# Side-chain changes in a minibinder against an Xre/MbcA/ParS-like antitoxin domain

The surface this binder covers is a patch of helices and loops that runs out to the target's C-terminal tail, mixing hydrophobic side chains, charged groups and exposed backbone. It belongs to an antitoxin Xre/MbcA/ParS-like toxin-binding domain-containing protein from Cyclobacteriaceae. The 84-residue minibinder meets it with helices 2 and 3.

Target sequence: MKNYSEKFETLTKDKFQNIMEEPMDIYLVANQGLAASFLSKFKEAFSLGLSQIAAILSSSEPTLYRRIKENKSLPKQEAIKLLEATDMFFHGEEVIGSKENFFKWMELPNTALGGLTPMEVISYPEGISKVRDLLHRIEYGVYS

Starting binder: SGLYSEGMTEEEAKKELLKLIKELEEILDNFEPKSEVAERYVKRSKENVEIFKEKAKEGKDMKKLLDKHVILYNDTRFFLEVAK

Co-folded model of the target and the binder:
């Protein structure tokens, strides 16, 4: 499987010269301005519905549709969350083994998340971080 | 939500732990991985089951050990569900 930097670079090609490996790099990218066309790339890359993306961003489907049509820079907080989700999704695909299996896993109610699905959790504050921590535990497999 | 072992005695926790170890081992032994990622995951999960078996023989802190095993058990079940 290709590394996260290559997948992230593919989605962000028009805005970034380099894929950054540090969490701070997402904030630097968002400050430069992330075009709303990234929503369309994100939707296509992860086969998501606009309503699912709206839930992730705490927005609405009509609002996102207008942002795509107008293709202006996304608000910083939406850009940050979208980039964080992108990074986490590529990591999750690698950990679980495929895009298909990862998104099936994302839709399963999970006891580690109080019975919520990972997809539900990422719409809440710090939710992406919680799911990333869960993926990290699965990846490294240290329990005792 | 609270710990899985909440309210159990050490003896009850040991009995439950041994039950879950056996169930997870059977689940893993009967699973046929379809990818290298799944194959490596199953191998690692089996290695963790063996560690819990050895620790259960020591007879100390069974409630704590059970709570840790439940995390392994659930993570494994969720992974295998989507990888089958």
């Amino acid at each position: 499987m290709k590394n996260y930097s290559e997948k992230f670079e593919t989605l962000t090609k028009d805005k970034f010269q380099n894929i950054m490996e540090e969490p701070m790099d997402i904030y630097l990218v968002a400050n430069q301005g992330l075009a709303a066309s990234f929503l369309s790339k994100f939707k296509e890359a992860f086969s998501l519905g606009l309503s699912q993306i709206a839930a992730i961003l705490s927005s609405s489907e009509p609002t996102l549709y207008r942002r795509i049509k107008e293709n202006k820079s996304l608000p910083k907080q939406e850009a940050i969350k979208l980039l964080e989700a992108t990074d986490m999704f590529f990591h999750g695909e690698e950990v679980i083994g495929s895009k298909e299996n990862f998104f099936k896993w994302m839709e399963l109610p999970n006891t580690a998340l109080g019975g919520l699905t990972p997809m539900e959790v990422i719409s809440y504050p710090e939710g992406i971080s919680k799911v990333r921590d869960l993926l990290h535990r699965i990846e490294y497999g240290v329990y005792s | 939500s609270g710990l899985y072992s909440e309210g159990m005695t050490e003896e009850e926790a040991k009995k439950e732990l041994l039950k879950l170890i056996k169930e997870l081992e059977e689940i893993l032994d009967n699973f046929e991985p379809k990818s290298e990622v799944a194959e490596r995951y199953v191998k690692r999960s089996k290695e963790n089951v063996e560690i819990f078996k050895e620790k259960a023989k020591e007879g100390k802190d069974m409630k704590k050990l059970l709570d840790k095993h439940v995390i392994l058990y659930n993570d494994t079940r969720f992974f295998l569900e989507v990888a089958k």

All structures here are predicted, and every outcome comes from comparing modelled interfaces, not from measurement. Each step alters the reference, the best design so far. Residues belong to the binder unless marked as the target's.

## Step 1: N48S + F79L

N48, in helix 2, hydrogen-bonds to the backbone of target G141, while F79, in helix 3, rests against target I96. The variant ranks far worse, and no reliable binding mode emerges. Both side chains shrink and may fall short of their partners, but their effects cannot be separated here.

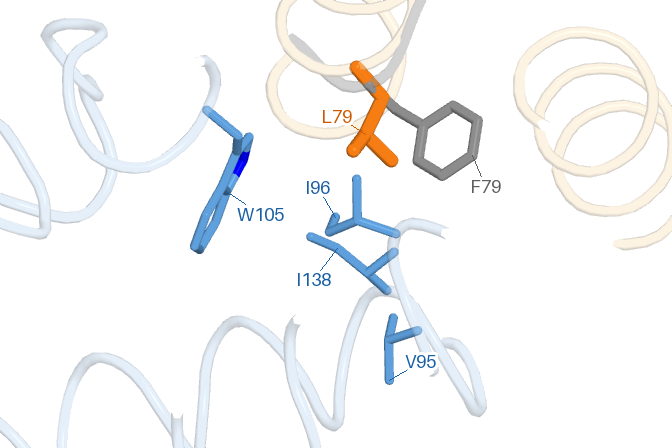
F79L near target V95, I96, W105 and I138, with the old side chain in gray, the new one in orange and target residues in blue. Each close-up shows one of several predicted models, with close polar atoms joined by dashes; the description keeps to bonds found in a majority of the models.

## Step 2: H69F + R77K

Neither of these helix 3 residues holds a lasting contact with the target. Changing them gives a design that ranks worse. The replacements also stay clear of the target, and R44 loses touch with target G141. Direct contacts do not explain the drop.

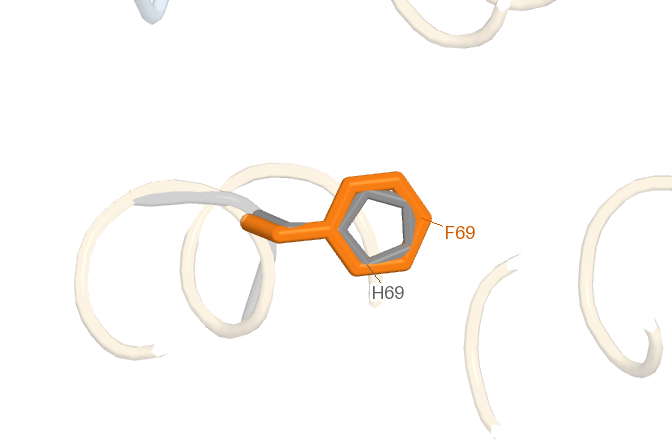
H69F, with no target residue near enough to draw.

## Step 3: A83N

A83, at the end of helix 3, only grazes target N101. With asparagine, the design ranks better and becomes the reference. N83 hydrogen-bonds to target N101 and the backbone of target I96. Its amide probably satisfies polar groups that a methyl side chain cannot.

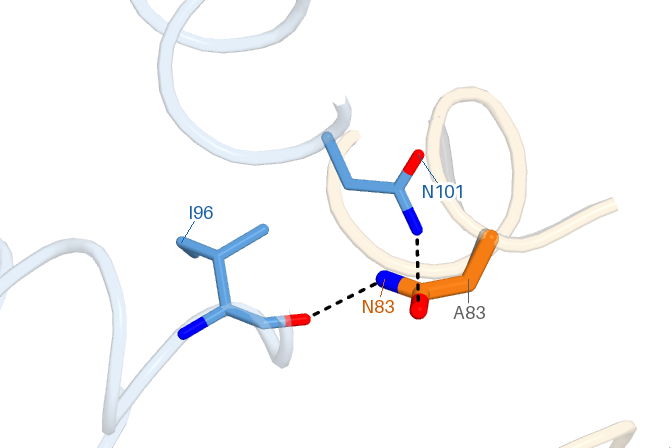
A83N with target I96 and N101.

## Step 4: I51V

I51, in helix 2, brushes target S144. The ranking holds level, so the reference stays. Valine makes the same faint contact, suggesting that the deleted carbon contributes little.

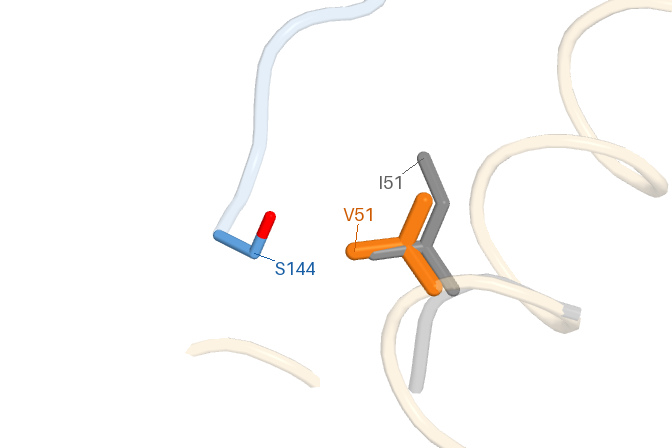
I51V beside target S144.

## Step 5: Y41R

Y41, in helix 2, lies against target I138. This variant ranks far worse and cannot be placed on the target with confidence. A flexible, charged arginine is probably a poor substitute for a broad ring covering a hydrophobic side chain.

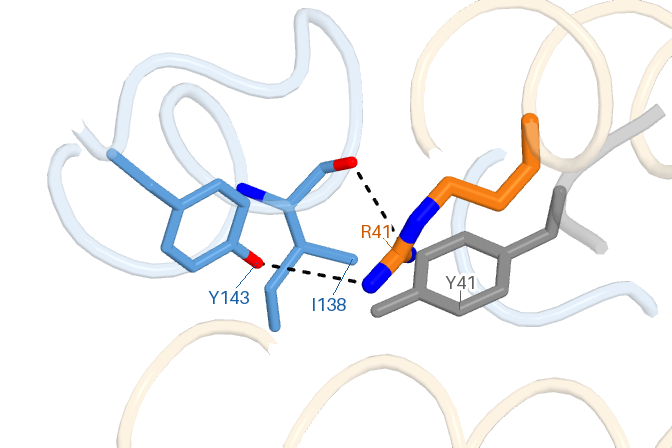
Y41R with target I138 and Y143.

## Step 6: F52V

The F52 ring in helix 2 meets target Y143 and S144. Valine ranks worse. It keeps target Y143, but it loses target S144, as do K55 and K68. N48 shifts its hydrogen bonding from the backbone of target G141 to that of target V142 and Y143. The smaller side chain seems to support the tail less well.

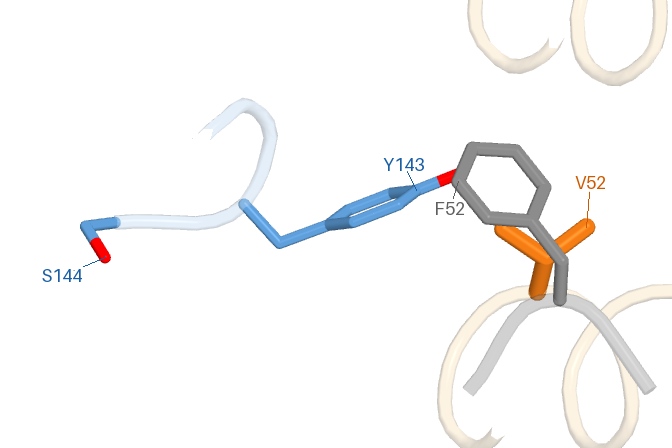
F52V beside target Y143 and S144.

## Step 7: I71V + L72F

In helix 3, I71 touches target R137 and Y143, and L72 touches target Y143. The pair leaves the ranking essentially unchanged and is not kept. Both replacements retain their partners, so this region appears to tolerate some variation in hydrophobic size.

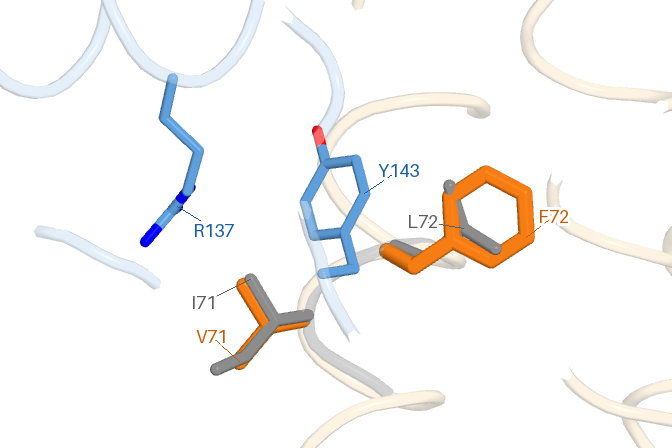
I71V + L72F with target R137 and Y143.

## Step 8: R44Q + L72F

In the current reference, R44 of helix 2 only skims target I138 and E139, while L72 contacts target Y143. The design ranks about the same. Q44 hydrogen-bonds to the backbone of target I138 and F72 keeps target Y143, but the new bond brings the pair no evident advantage.

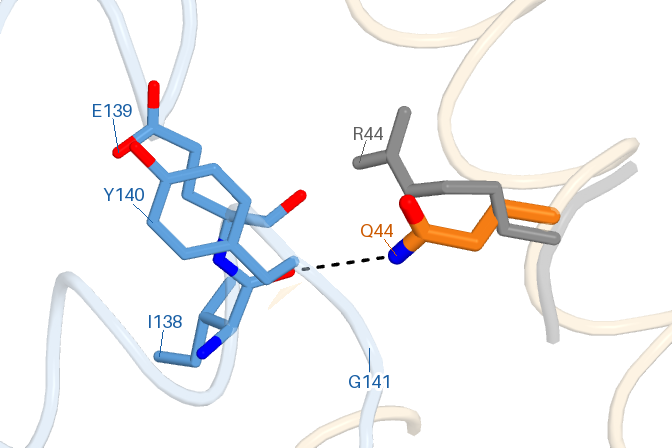
R44Q near target I138, E139, Y140 and G141.

## Step 9: L72F

Here L72, which leans on target Y143, changes alone. The ranking does not move. Phenylalanine meets the same tyrosine, apparently no more usefully than leucine. This suggests that I71V and R44Q were also close to neutral in steps 7 and 8.

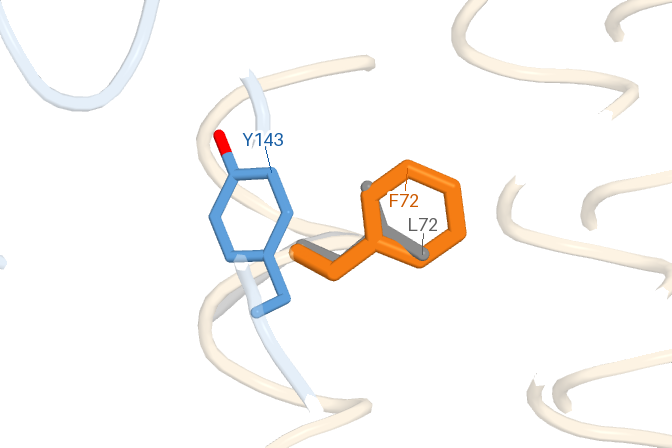
L72F beside target Y143.

## Step 10: V82Q

V82, late in helix 3, nestles among target N101, K104, W105 and L108, and its backbone hydrogen-bonds to target N101. Glutamine ranks far worse. The binder adopts another orientation, leaving Q82 without a stable partner. A longer, polar side chain probably fits badly in this largely nonpolar niche.

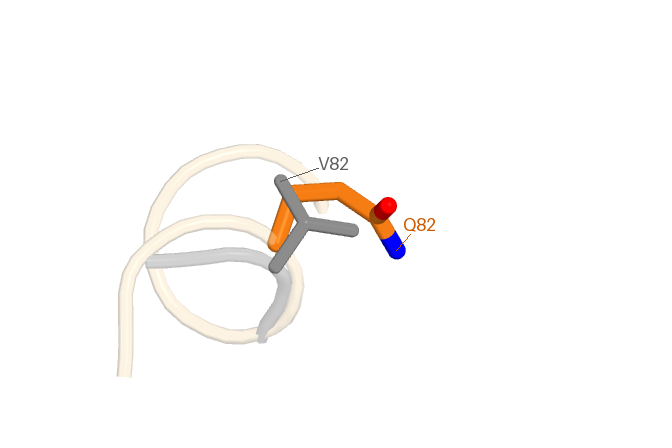
V82Q with the old binder overlaid on the new pose and no target residue near enough to draw.

## Step 11: V37R + L72M

V37, in helix 2, sits against target G97, and L72 against target Y143. Together the changes rank far worse. M72 keeps its partner, while R37 only grazes target E94, V95 and G97. Helix 3 gains contacts with target W105 and A112 but loses those with target I96 and N110, along with the salt bridge from D75 to target R137. Arginine may be too bulky for the close approach to glycine, though neither change is tested alone.

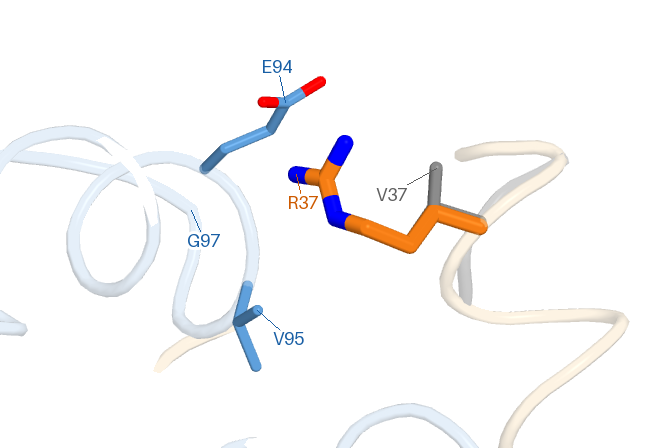
V37R near target E94, V95 and G97, with the old binder overlaid on the new pose.

## Step 12: F79L

F79, the neighbor of target I96, now changes by itself. The result ranks far worse. L79 touches target I138 instead. Y41 gains a hydrogen bond to the backbone of target V95, and F78 reaches target W105, but the D75 salt bridge and the contacts with target G97 and N110 disappear. The ring likely holds the surrounding interface in register, and its loss could account for step 1.

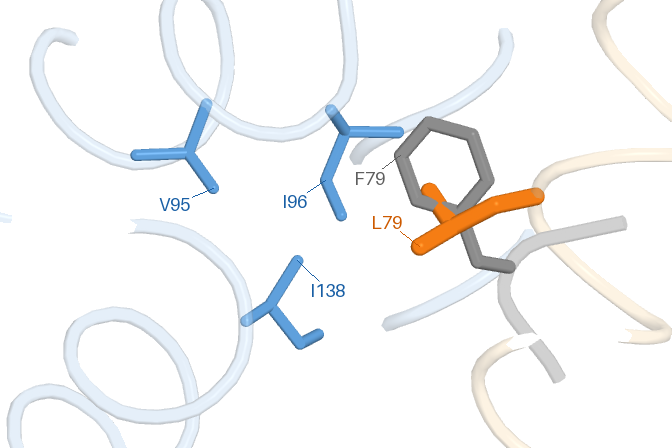
F79L with target V95, I96 and I138.

## Step 13: V37F + V82Q

V37 contacts target G97, and V82 occupies the niche beside target W105. This combination ranks far worse, with no dependable model of the complex. V82Q was damaging alone, so little can be learned about V37F.

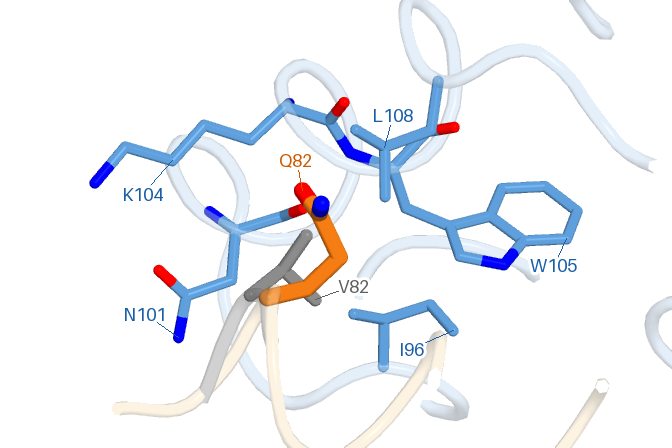
V82Q overlaid on the earlier design's pose, near target I96, N101, K104, W105 and L108.

## Step 14: R44Q + F78I

R44 lightly touches target I138 and E139, while F78, in helix 3, lies on target L108 and N110. The pair ranks better, and both changes enter the reference. Q44 hydrogen-bonds to the backbone of target I138 and meets target Y140. I78 contacts target W105 and N110. V82 gives up its packing against target N101 and L108, and K68 leaves target S144.

Since R44Q looked neutral earlier, a better fit of isoleucine against the tryptophan is a plausible explanation. F78I is not tested alone, however, and the changes may cooperate.

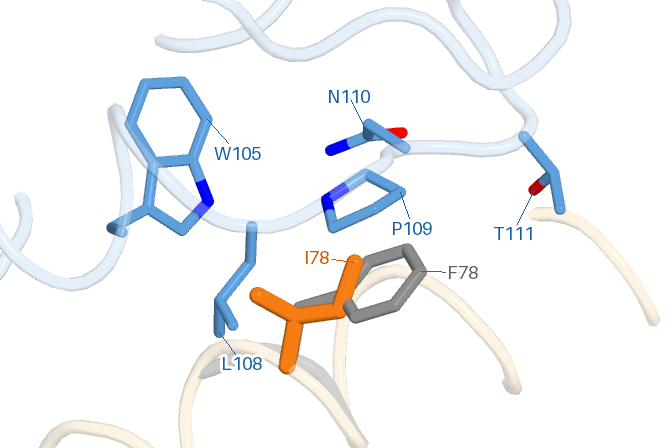
F78I among target W105, L108, P109, N110 and T111.

## Step 15: F52Y + N83L

F52 rests on target Y143, and N83 hydrogen-bonds to target I96 and N101. Replacing both yields a design that ranks far worse. Y52 has no persistent partner and L83 merely brushes target I96, while V37, Q44 and D75 also lose contacts. Leucine's side chain cannot form hydrogen bonds, which makes it a suspect, but this step cannot divide the blame.

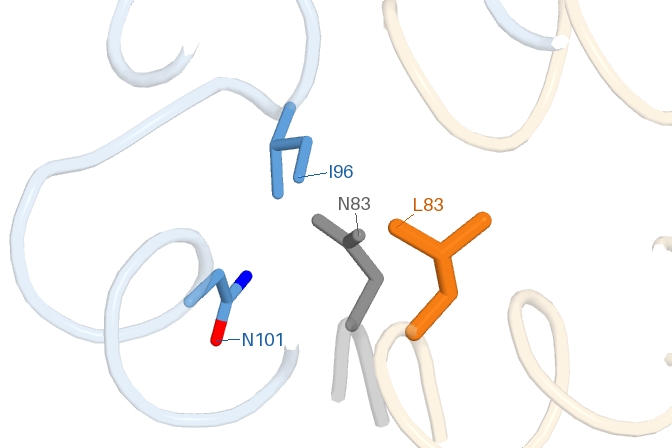
N83L with target I96 and N101.

## Step 16: I51V

In this reference, I51 lies against target Y143. Shortening it makes no real difference to the ranking. V51 only skims target S144, so the isoleucine's contact with the tyrosine appears dispensable.

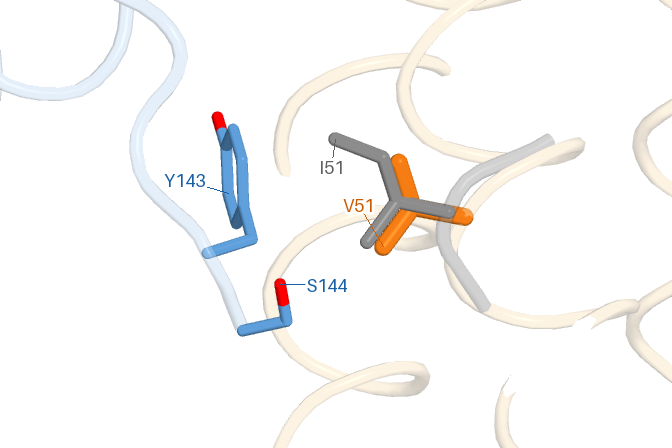
I51V near target Y143 and S144.

## Step 17: Q44L

Q44 hydrogen-bonds to the backbone of target I138 and touches target Y140. Leucine ranks level with it, and glutamine stays. L44 settles against target G141 instead. Either this packing compensates or the hydrogen bond adds little.

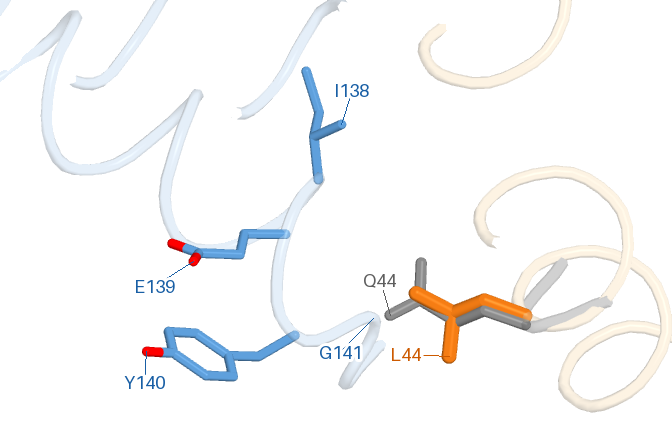
Q44L near target I138, E139, Y140 and G141.

## Step 18: F52Y

F52, against target Y143, is the only residue changed. The variant ranks about the same and is not adopted. Y52 keeps the ring contact and adds a hydrogen bond to the backbone of target Y143. Either aromatic seems adequate, which points to N83L as the main problem in step 15.

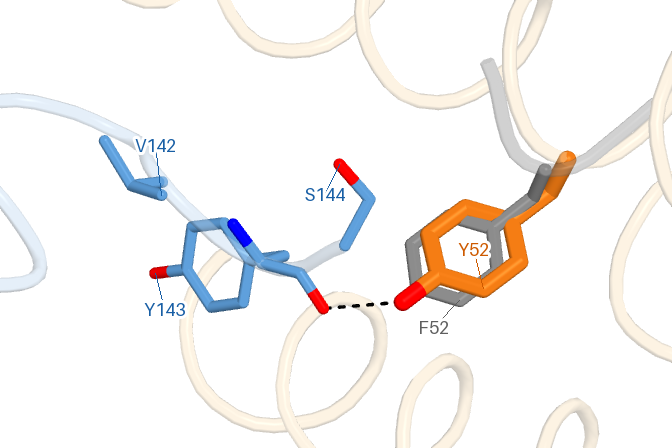
F52Y with target V142, Y143 and S144.

## Step 19: V82I

V82 touches target K104 and W105, with its backbone bonded to target N101. Isoleucine ranks worse. It preserves these contacts and adds target I96, but I78 loses target N110. Even one extra carbon may crowd the niche and nudge helix 3.

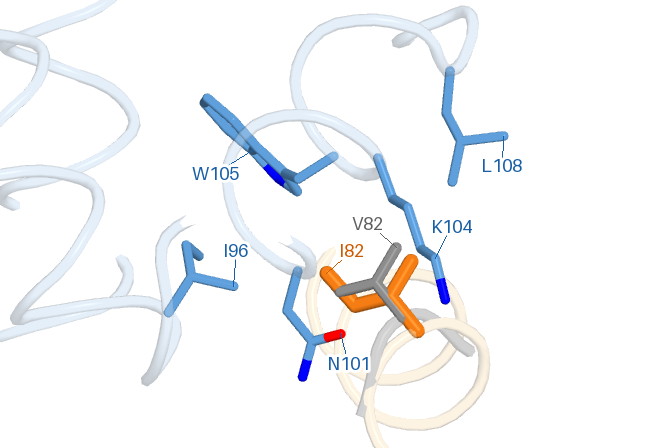
V82I among target I96, N101, K104, W105 and L108.

## The resulting design: R44Q + F78I + A83N

The best design comes from step 14. It ranks far better than the starting binder, and its interface is predicted with confidence.

Final binder: SGLYSEGMTEEEAKKELLKLIKELEEILDNFEPKSEVAERYVKQSKENVEIFKEKAKEGKDMKKLLDKHVILYNDTRIFLEVNK

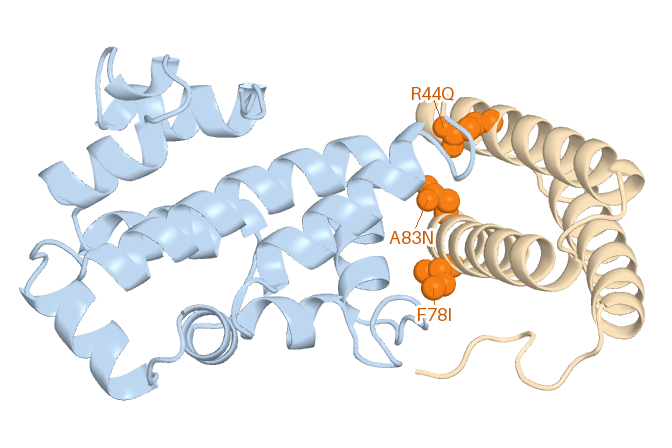
The final complex, with the target in pale blue, the binder in pale orange and the changed side chains as orange spheres.

## What this target wants from a binder

The predictions favor a close fit at the end of helix 3: phenylalanine at 79 against target I96, compact valine at 82 beside target W105, and asparagine at 83 bonding to target N101 and the I96 backbone. Isoleucine at 78 is favored in combination with glutamine at 44.

On helix 2, they favor tyrosine at 41 over target I138 and an aromatic ring at 52 against target Y143. Valine at 37 is the safest choice facing target G97. The final model also holds a salt bridge from D75 to target R137, and hydrogen bonds from N74 to target T111 and from N48 to the tail backbone, though none is tested in isolation.

Positions 44, 51, 71 and 72 appear more forgiving. The predictions argue against arginine at 41, valine at 52, leucine at 79, longer side chains at 82 and, by inference, leucine at 83. An added contact is not enough by itself to improve the predicted binding, especially when neighboring contacts are lost.